# Mutating an antibody Fv against glycine cleavage system H protein

The target is the glycine cleavage system H protein of Methylacidiphilum infernorum, and the binder is an antibody Fv.

Target sequence: MNIPSDRLYTDTHEWVNVSGDVATVGITEHAQRELSDIVYIELPKVGERFNQKAVVGVVESVKAASDLYAPVSGEILAVNTQLVEQPSLINSNPYGEGWIFKMKMTNPDELSSLKDAEAYQELLQDKE

Starting Fv: VH: EVQLVESGGGLVRPGRSLRLSCTVSGFPFRIPPISWVRQAPGKGLEWISFIDNKDRSDTKEYAASVKGRFTISRDDSKNIAYLQMNSLKTEDTAVYYCTRLAVMRYNGERTFIPAVWGQGTTVTVSS VL: DIQMTQSPSSLSASVGDRVTITCRTSQDINDFLAWYQQKPGKAPKLLIFDASTLKTGVPSRFSGSGSGTVFTLTISSLQPEDFAAYYCQQTYSTPLTFGQGTRLEIK

Predicted starting complex, target first:
Amino acid sequence: MNIPSDRLYTDTHEWVNVSGDVATVGITEHAQRELSDIVYIELPKVGERFNQKAVVGVVESVKAASDLYAPVSGEILAVNTQLVEQPSLINSNPYGEGWIFKMKMTNPDELSSLKDAEAYQELLQDKE
Amino acid sequence: EVQLVESGGGLVRPGRSLRLSCTVSGFPFRIPPISWVRQAPGKGLEWISFIDNKDRSDTKEYAASVKGRFTISRDDSKNIAYLQMNSLKTEDTAVYYCTRLAVMRYNGERTFIPAVWGQGTTVTVSS
Amino acid sequence: DIQMTQSPSSLSASVGDRVTITCRTSQDINDFLAWYQQKPGKAPKLLIFDASTLKTGVPSRFSGSGSGTVFTLTISSLQPEDFAAYYCQQTYSTPLTFGQGTRLEIK
Repeated sequence: MNIPSDRLYTDTHEWVNVSGDVATVGITEHAQRELSDIVYIELPKVGERFNQKAVVGVVESVKAASDLYAPVSGEILAVNTQLVEQPSLINSNPYGEGWIFKMKMTNPDELSSLKDAEAYQELLQDKE
Repeated sequence: EVQLVESGGGLVRPGRSLRLSCTVSGFPFRIPPISWVRQAPGKGLEWISFIDNKDRSDTKEYAASVKGRFTISRDDSKNIAYLQMNSLKTEDTAVYYCTRLAVMRYNGERTFIPAVWGQGTTVTVSS
Repeated sequence: DIQMTQSPSSLSASVGDRVTITCRTSQDINDFLAWYQQKPGKAPKLLIFDASTLKTGVPSRFSGSGSGTVFTLTISSLQPEDFAAYYCQQTYSTPLTFGQGTRLEIK
């Protein structure tokens, strides 16, 4: 299972790639595999603010619907508009073209509560 | 990868009925929120009906111009949305588009954007 | 119902021109407004949503602005493929009403 080392992870299976004060967010390879084919997404609105762990959207698959959570507090800067027409990008390229939203972080200290790749891998292995 | 294909258009006399179908491709757990939009010859776009997904109790809305005459429905097992058009009038003559709605969330509210469009099916109501 | 009024109804312009189309709403819709392009015989295409957010793949010469009751679509340097009809639509509440359209023609 691919778990890139260049980003951080949440207990709810979001990945967070940080560049400056901007966090790019998507769901992990594990999450998309558990959901199966993704067919529908509810996206956050650009300019809206969220606290850490607030629901920002919904990902729906042929199998289930799952809430998306803000990994950090901040303001939505961008959403991936390709997902409106092609939500399956989340399945095929979860760490690249399957990114979902970007945030301007308002409290970067919250990053210390997130998991690195090794800690996230341990989280997944404990569930086996 | 999501595609919509409308069918069921044709020539029909006033007072008659016609049912349009919108087939949604793929393997959806359920059909996403769907709208019908029509365009009379040489005229602009008119939103006419909406149906939300199954988890939202299939909430339905209609434009005043069709309310009471048209019924939107869906069959998730077949991946088809329907527009049942009763008591057709000559002013219902139009190209009918099925649209898949993108859903955005703001302050706990959902807003809907016609993002993916079919190619349309033509309905002509003429005596 | 929220009424949507576009101006102008039609517009003649040349390749390379900058054009602006205005959409006015009968009530405050925040920034819940979409813009569509439609070429003859084809389905509309979404260009912009939430007043100013470009859909992926839309050329950057298209831009949107506004909030509340007045919104604009701007094409900064017209290309031959931009001669089409343009529609605004409020995405604030059902019924999701459209403007009456603006026909952009070659001069």

The site spans the target's strand residues V39 to P44, the loop at K45 and V46, nearby E48 and E60, and a helical patch from T81 to E85. Binder residues are marked VH or VL, and unmarked residues belong to the target. Numbering runs sequentially along each chain.

None of these antibodies has been made or assayed, so all structures and binding effects are predictions. Each mutant is built on, and compared with, the working design, the best one so far.

## VH P32A

What happens when this CDR-H1 proline becomes alanine?

Result: The mutant is predicted to bind far worse. VH P32 rests against Y40, but the alanine version has no reliable pose to inspect. Proline may support both that contact and the loop's shape.

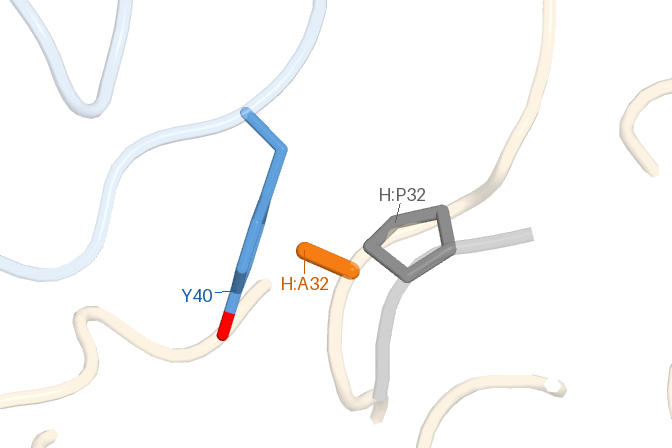
VH P32A beside Y40, with the old side chain gray, the new one orange and target residues blue. Throughout, dashed lines are the polar contacts of just the one model drawn; a bond that most other predictions lack is treated as absent in the text.

## VH M104I

How does isoleucine compare with methionine in CDR-H3?

Result: Predicted affinity is much higher. Methionine contacts L43, while isoleucine reaches both L43 and K45. Its stiffer, branched side chain may suit this extended stretch and the hydrocarbon stem of K45. The mutation joins the working design.

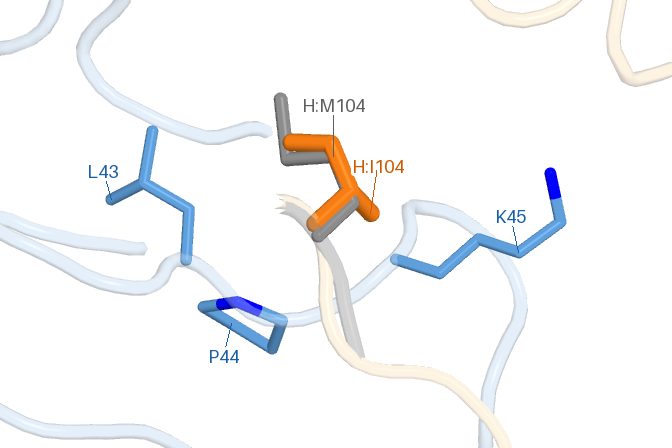
VH M104I with the target's L43, P44 and K45.

## VL K55Y

What does tyrosine do in place of this CDR-L2 lysine?

Result: It is predicted to improve binding. Lysine forms a salt bridge with E85. Tyrosine hydrogen-bonds to E85 instead and lies across T81, V84 and E85. That broader coverage seems to outweigh losing the charge pair and a hydrogen bond from VL T56 to T81. VL Y55 is carried forward.

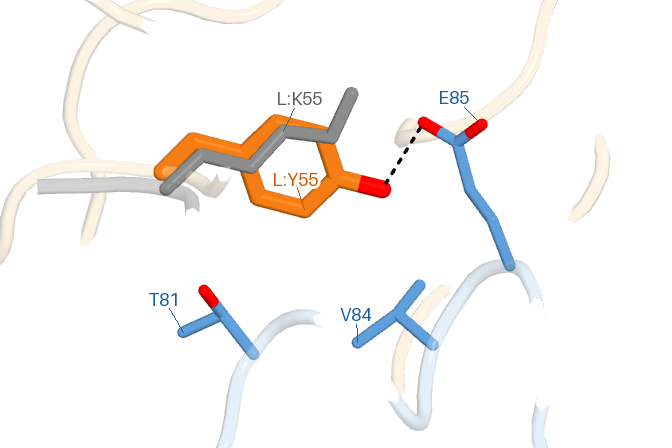
VL K55Y with the target's T81, V84 and E85.

## VH P32F and VH P33I

What if both CDR-H1 prolines become larger hydrophobic residues?

Result: Predicted affinity is much lower. The phenylalanine touches V39 and Y40, but the isoleucine gives up proline's contact with Y40. Elsewhere, contacts form with V39, while VH R30 loses its E60 salt bridge and VH R105 its backbone bond to K45. The loop may need its prolines, though neither mutation is isolated here.

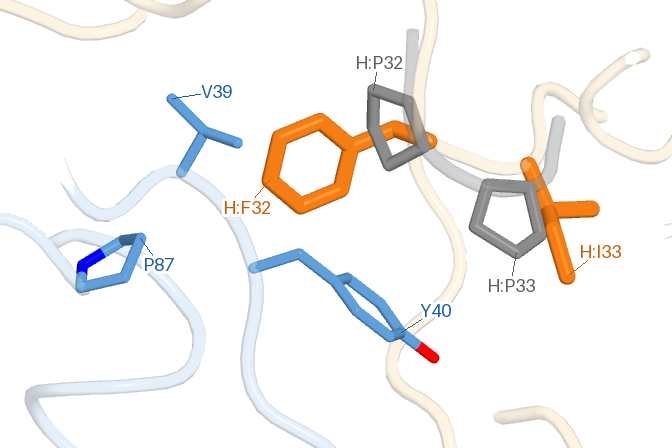
VH P32F and VH P33I with the target's V39, Y40 and P87.

## VL Y55H

How does histidine fare in place of the tyrosine?

Result: This mutant is predicted to bind worse. Histidine still hydrogen-bonds to E85 but loses T81 and V84, and VH P32 loses contact with Y40. The smaller, more polar ring probably covers too little of the helix.

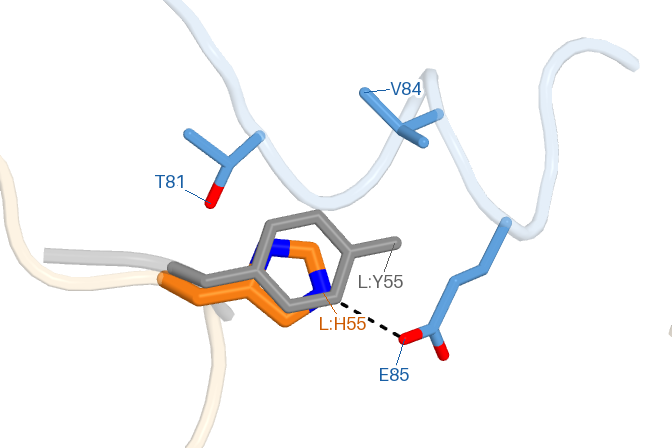
VL Y55H with the target's T81, V84 and E85.

## VH Y106L and VL F32Y

What comes of changing these aromatic residues in CDR-H3 and CDR-L1?

Result: The pair is predicted to impair binding. Leucine keeps the tyrosine's contacts with K45 and E48, and VL Y32 still lies against K45. The start of VH even gains contacts with E85 and Q86, so the contacts do not explain the decline.

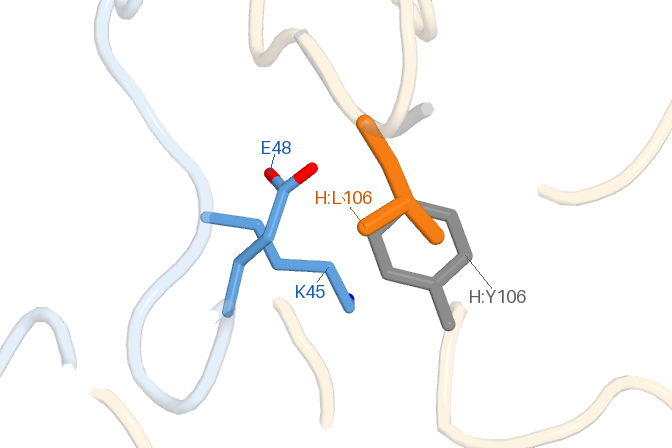
VH Y106L with the target's K45 and E48.

## VH D55K

What does reversing this CDR-H2 charge do?

Result: Predicted affinity is about the same. Aspartate sits near the similarly charged E60, but lysine forms no salt bridge there and only grazes A65. The apparent repulsion may cost little, and the working design keeps aspartate.

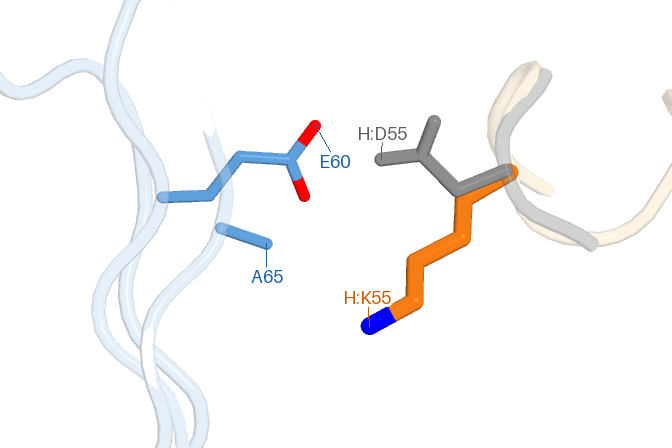
VH D55K with the target's E60 and A65.

## VH A102K and VL T53L

What follows from larger side chains at these CDR-H3 and CDR-L2 positions?

Result: The mutant is predicted to bind far worse. Beforehand, VH A102 sits against V84 and VL T53 just brushes V46. Afterwards, no dependable pose emerges. A long, charged lysine may fit poorly beside V84, but the leucine could also contribute.

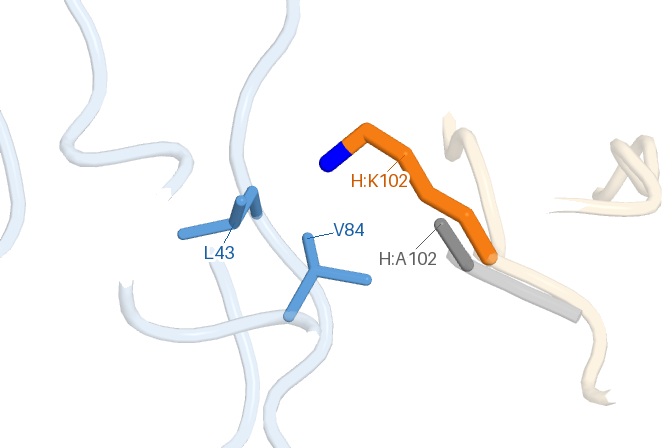
VH A102K laid onto the earlier design's pose, with the target's L43 and V84.

## VL D31Y and VL T53M

How do tyrosine in CDR-L1 and methionine in CDR-L2 fare together?

Result: Predicted affinity falls sharply. Tyrosine replaces aspartate's salt bridge to K45 with simple packing, while methionine makes fuller contact with V46. Losing the charge pair is a plausible cause, although both mutants that enlarge VL T53 also fare badly.

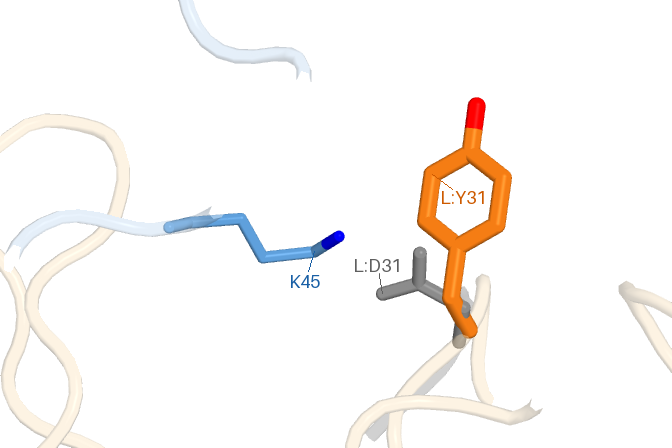
VL D31Y with the target's K45.

## VH A102Y

What happens when this CDR-H3 alanine alone becomes tyrosine?

Result: It is predicted to impair binding greatly. Tyrosine keeps the V84 contact and adds L43, yet the extra contact does not pay off. Taken with the lysine mutant, this suggests there is room for only a small residue.

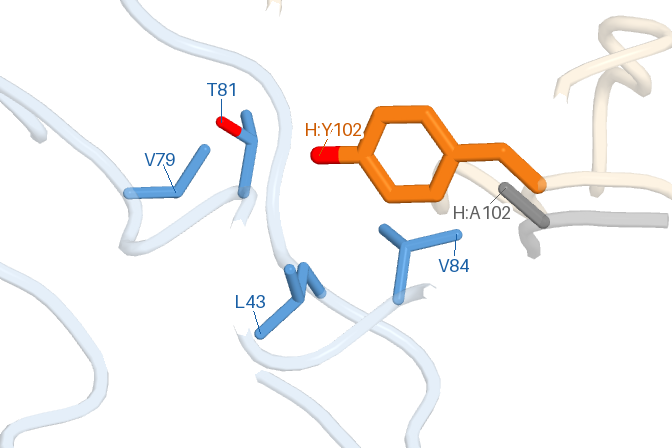
VH A102Y with the target's L43, V79, T81 and V84.

## VL Y55G

What is the effect of removing this side chain altogether?

Result: Predicted affinity is far lower. Glycine loses V84 and E85 and scarcely reaches T81. Neighboring VL T56 gains hydrogen bonds to T81 and Q82, but these apparently cannot replace the ring.

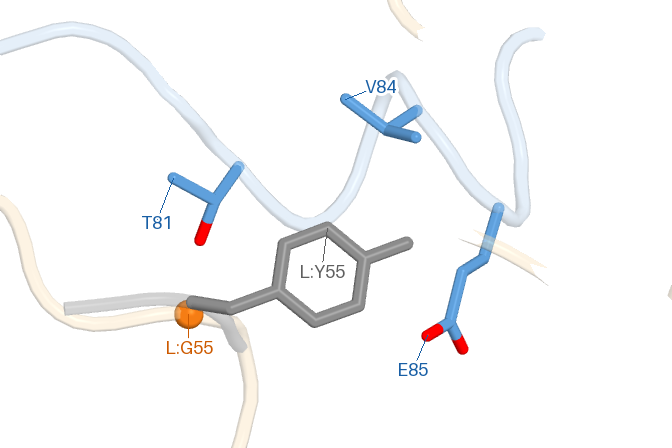
VL Y55G with the target's T81, V84 and E85.

## VL Y55P

How does proline behave at the same position?

Result: The mutant is predicted to bind much worse. Tyrosine's helix contacts shrink to a faint touch on T81, the pose shifts, and VL T56 stops packing against T81. Proline probably lacks the reach and may also distort the loop.

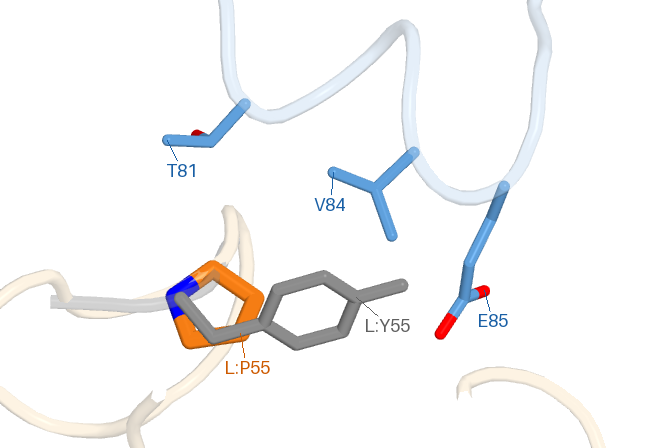
VL Y55P with the target's T81, V84 and E85.

## VL Y55R

What about arginine in place of tyrosine?

Result: It is predicted to impair binding severely. Arginine makes a salt bridge with E85, and VL T56 regains a hydrogen bond to T81, but the ring's packing is gone. As with the original lysine, charge seems a poor substitute for covering the helix.

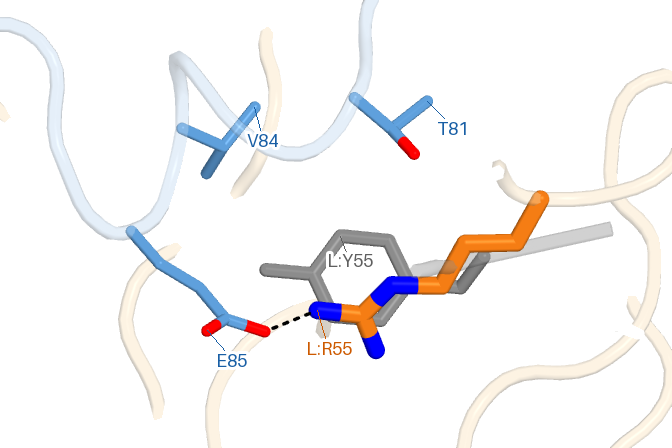
VL Y55R with the target's T81, V84 and E85.

## VL Y55F

What changes when tyrosine loses its hydroxyl?

Result: Predicted affinity is essentially unchanged. Phenylalanine covers T81, V84 and E85 without the hydrogen bond to E85. The six-membered ring therefore seems to supply most of the benefit. Tyrosine stays in the working design.

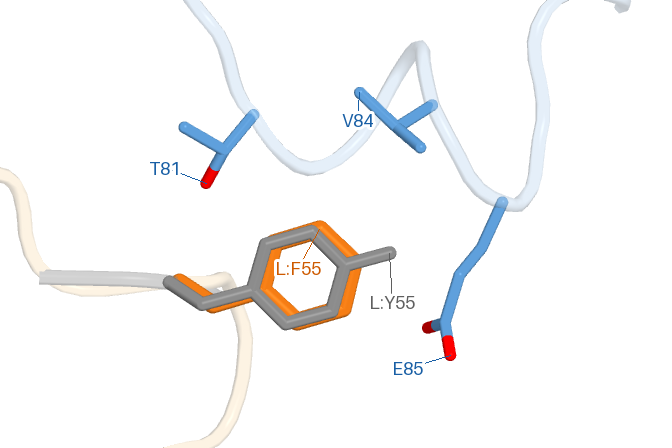
VL Y55F with the target's T81, V84 and E85.

## VH N53R and VL N30S

What do arginine in CDR-H2 and serine in CDR-L1 do together?

Result: The mutant is predicted to bind better. VH N53 only skims Y40 and E60, whereas arginine lies against Y40 and forms a salt bridge with E60, though VH P33 loses its Y40 contact. Neither residue at VL position 30 holds a steady contact. Arginine is thus the likelier contributor, but it is not tried alone. Both mutations are carried forward.

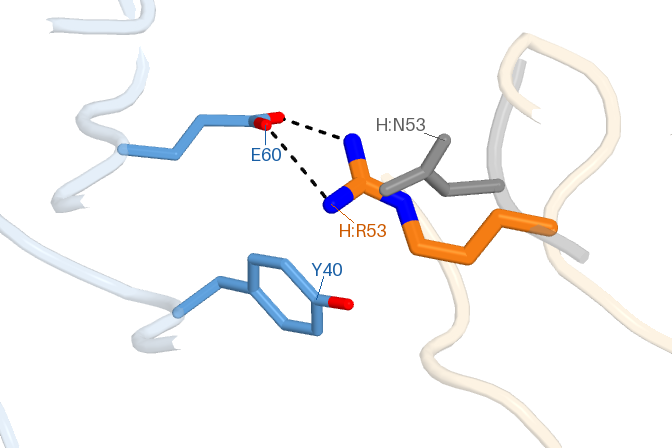
VH N53R with the target's Y40 and E60.

## VH I31F

How does phenylalanine compare with this CDR-H1 isoleucine?

Result: Predicted affinity stays about level. Isoleucine has no lasting target contact, while phenylalanine meets V39, Y40 and E60, and VH R30 gains a hydrogen bond to the V62 backbone. Why these gains bring no benefit is unclear. The mutation is not kept.

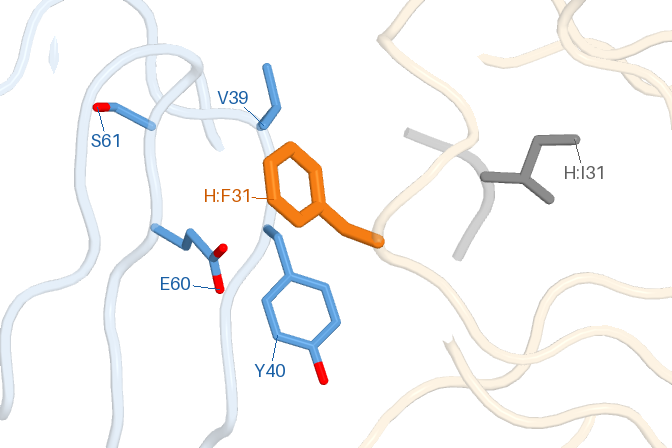
VH I31F with the target's V39, Y40, E60 and S61, the old binder laid onto the new pose.

## The final design

The best design combines VH M104I, VH N53R, VL K55Y and VL N30S. It is predicted to bind far better than the starting Fv, with a confidently modelled interface.

Final Fv: VH: EVQLVESGGGLVRPGRSLRLSCTVSGFPFRIPPISWVRQAPGKGLEWISFIDRKDRSDTKEYAASVKGRFTISRDDSKNIAYLQMNSLKTEDTAVYYCTRLAVIRYNGERTFIPAVWGQGTTVTVSS VL: DIQMTQSPSSLSASVGDRVTITCRTSQDISDFLAWYQQKPGKAPKLLIFDASTLYTGVPSRFSGSGSGTVFTLTISSLQPEDFAAYYCQQTYSTPLTFGQGTRLEIK

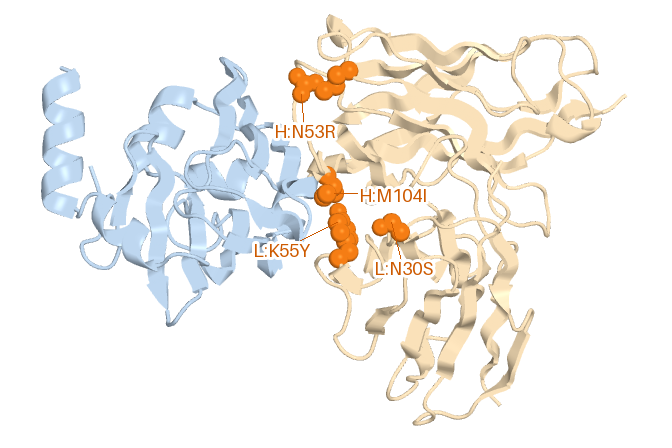
The whole final complex, with the target pale blue, the binder pale orange and side chains that differ from the start as orange spheres.

## What this target wants from a binder

The predictions favor a CDR-H3 that runs along the target's strand, with VH V103 and VH R105 bonding to the backbone at L43 and K45. Branched, hydrophobic VH I104 suits this stretch. VH position 102, facing V84, appears to need a small side chain.

On the helical patch, the predictions favor tyrosine or phenylalanine at VL position 55, covering T81, V84 and E85. Histidine, lysine, arginine, glycine and proline all fare worse.

The modelled interface also pairs opposite charges. VH R30 and VH R53 meet E60, while VH R56, VH R105 and VH R110 meet E42. VL D31 and VL D50 engage K45, which is also flanked by aromatic VH Y106 and VL F32.

The predictions argue against replacing VH P32 beside Y40 or adding bulk at VH position 102. Less certainly, because the mutations come in pairs, they caution against giving up VL D31 or enlarging VL T53. Extra contacts alone do not reliably raise predicted affinity.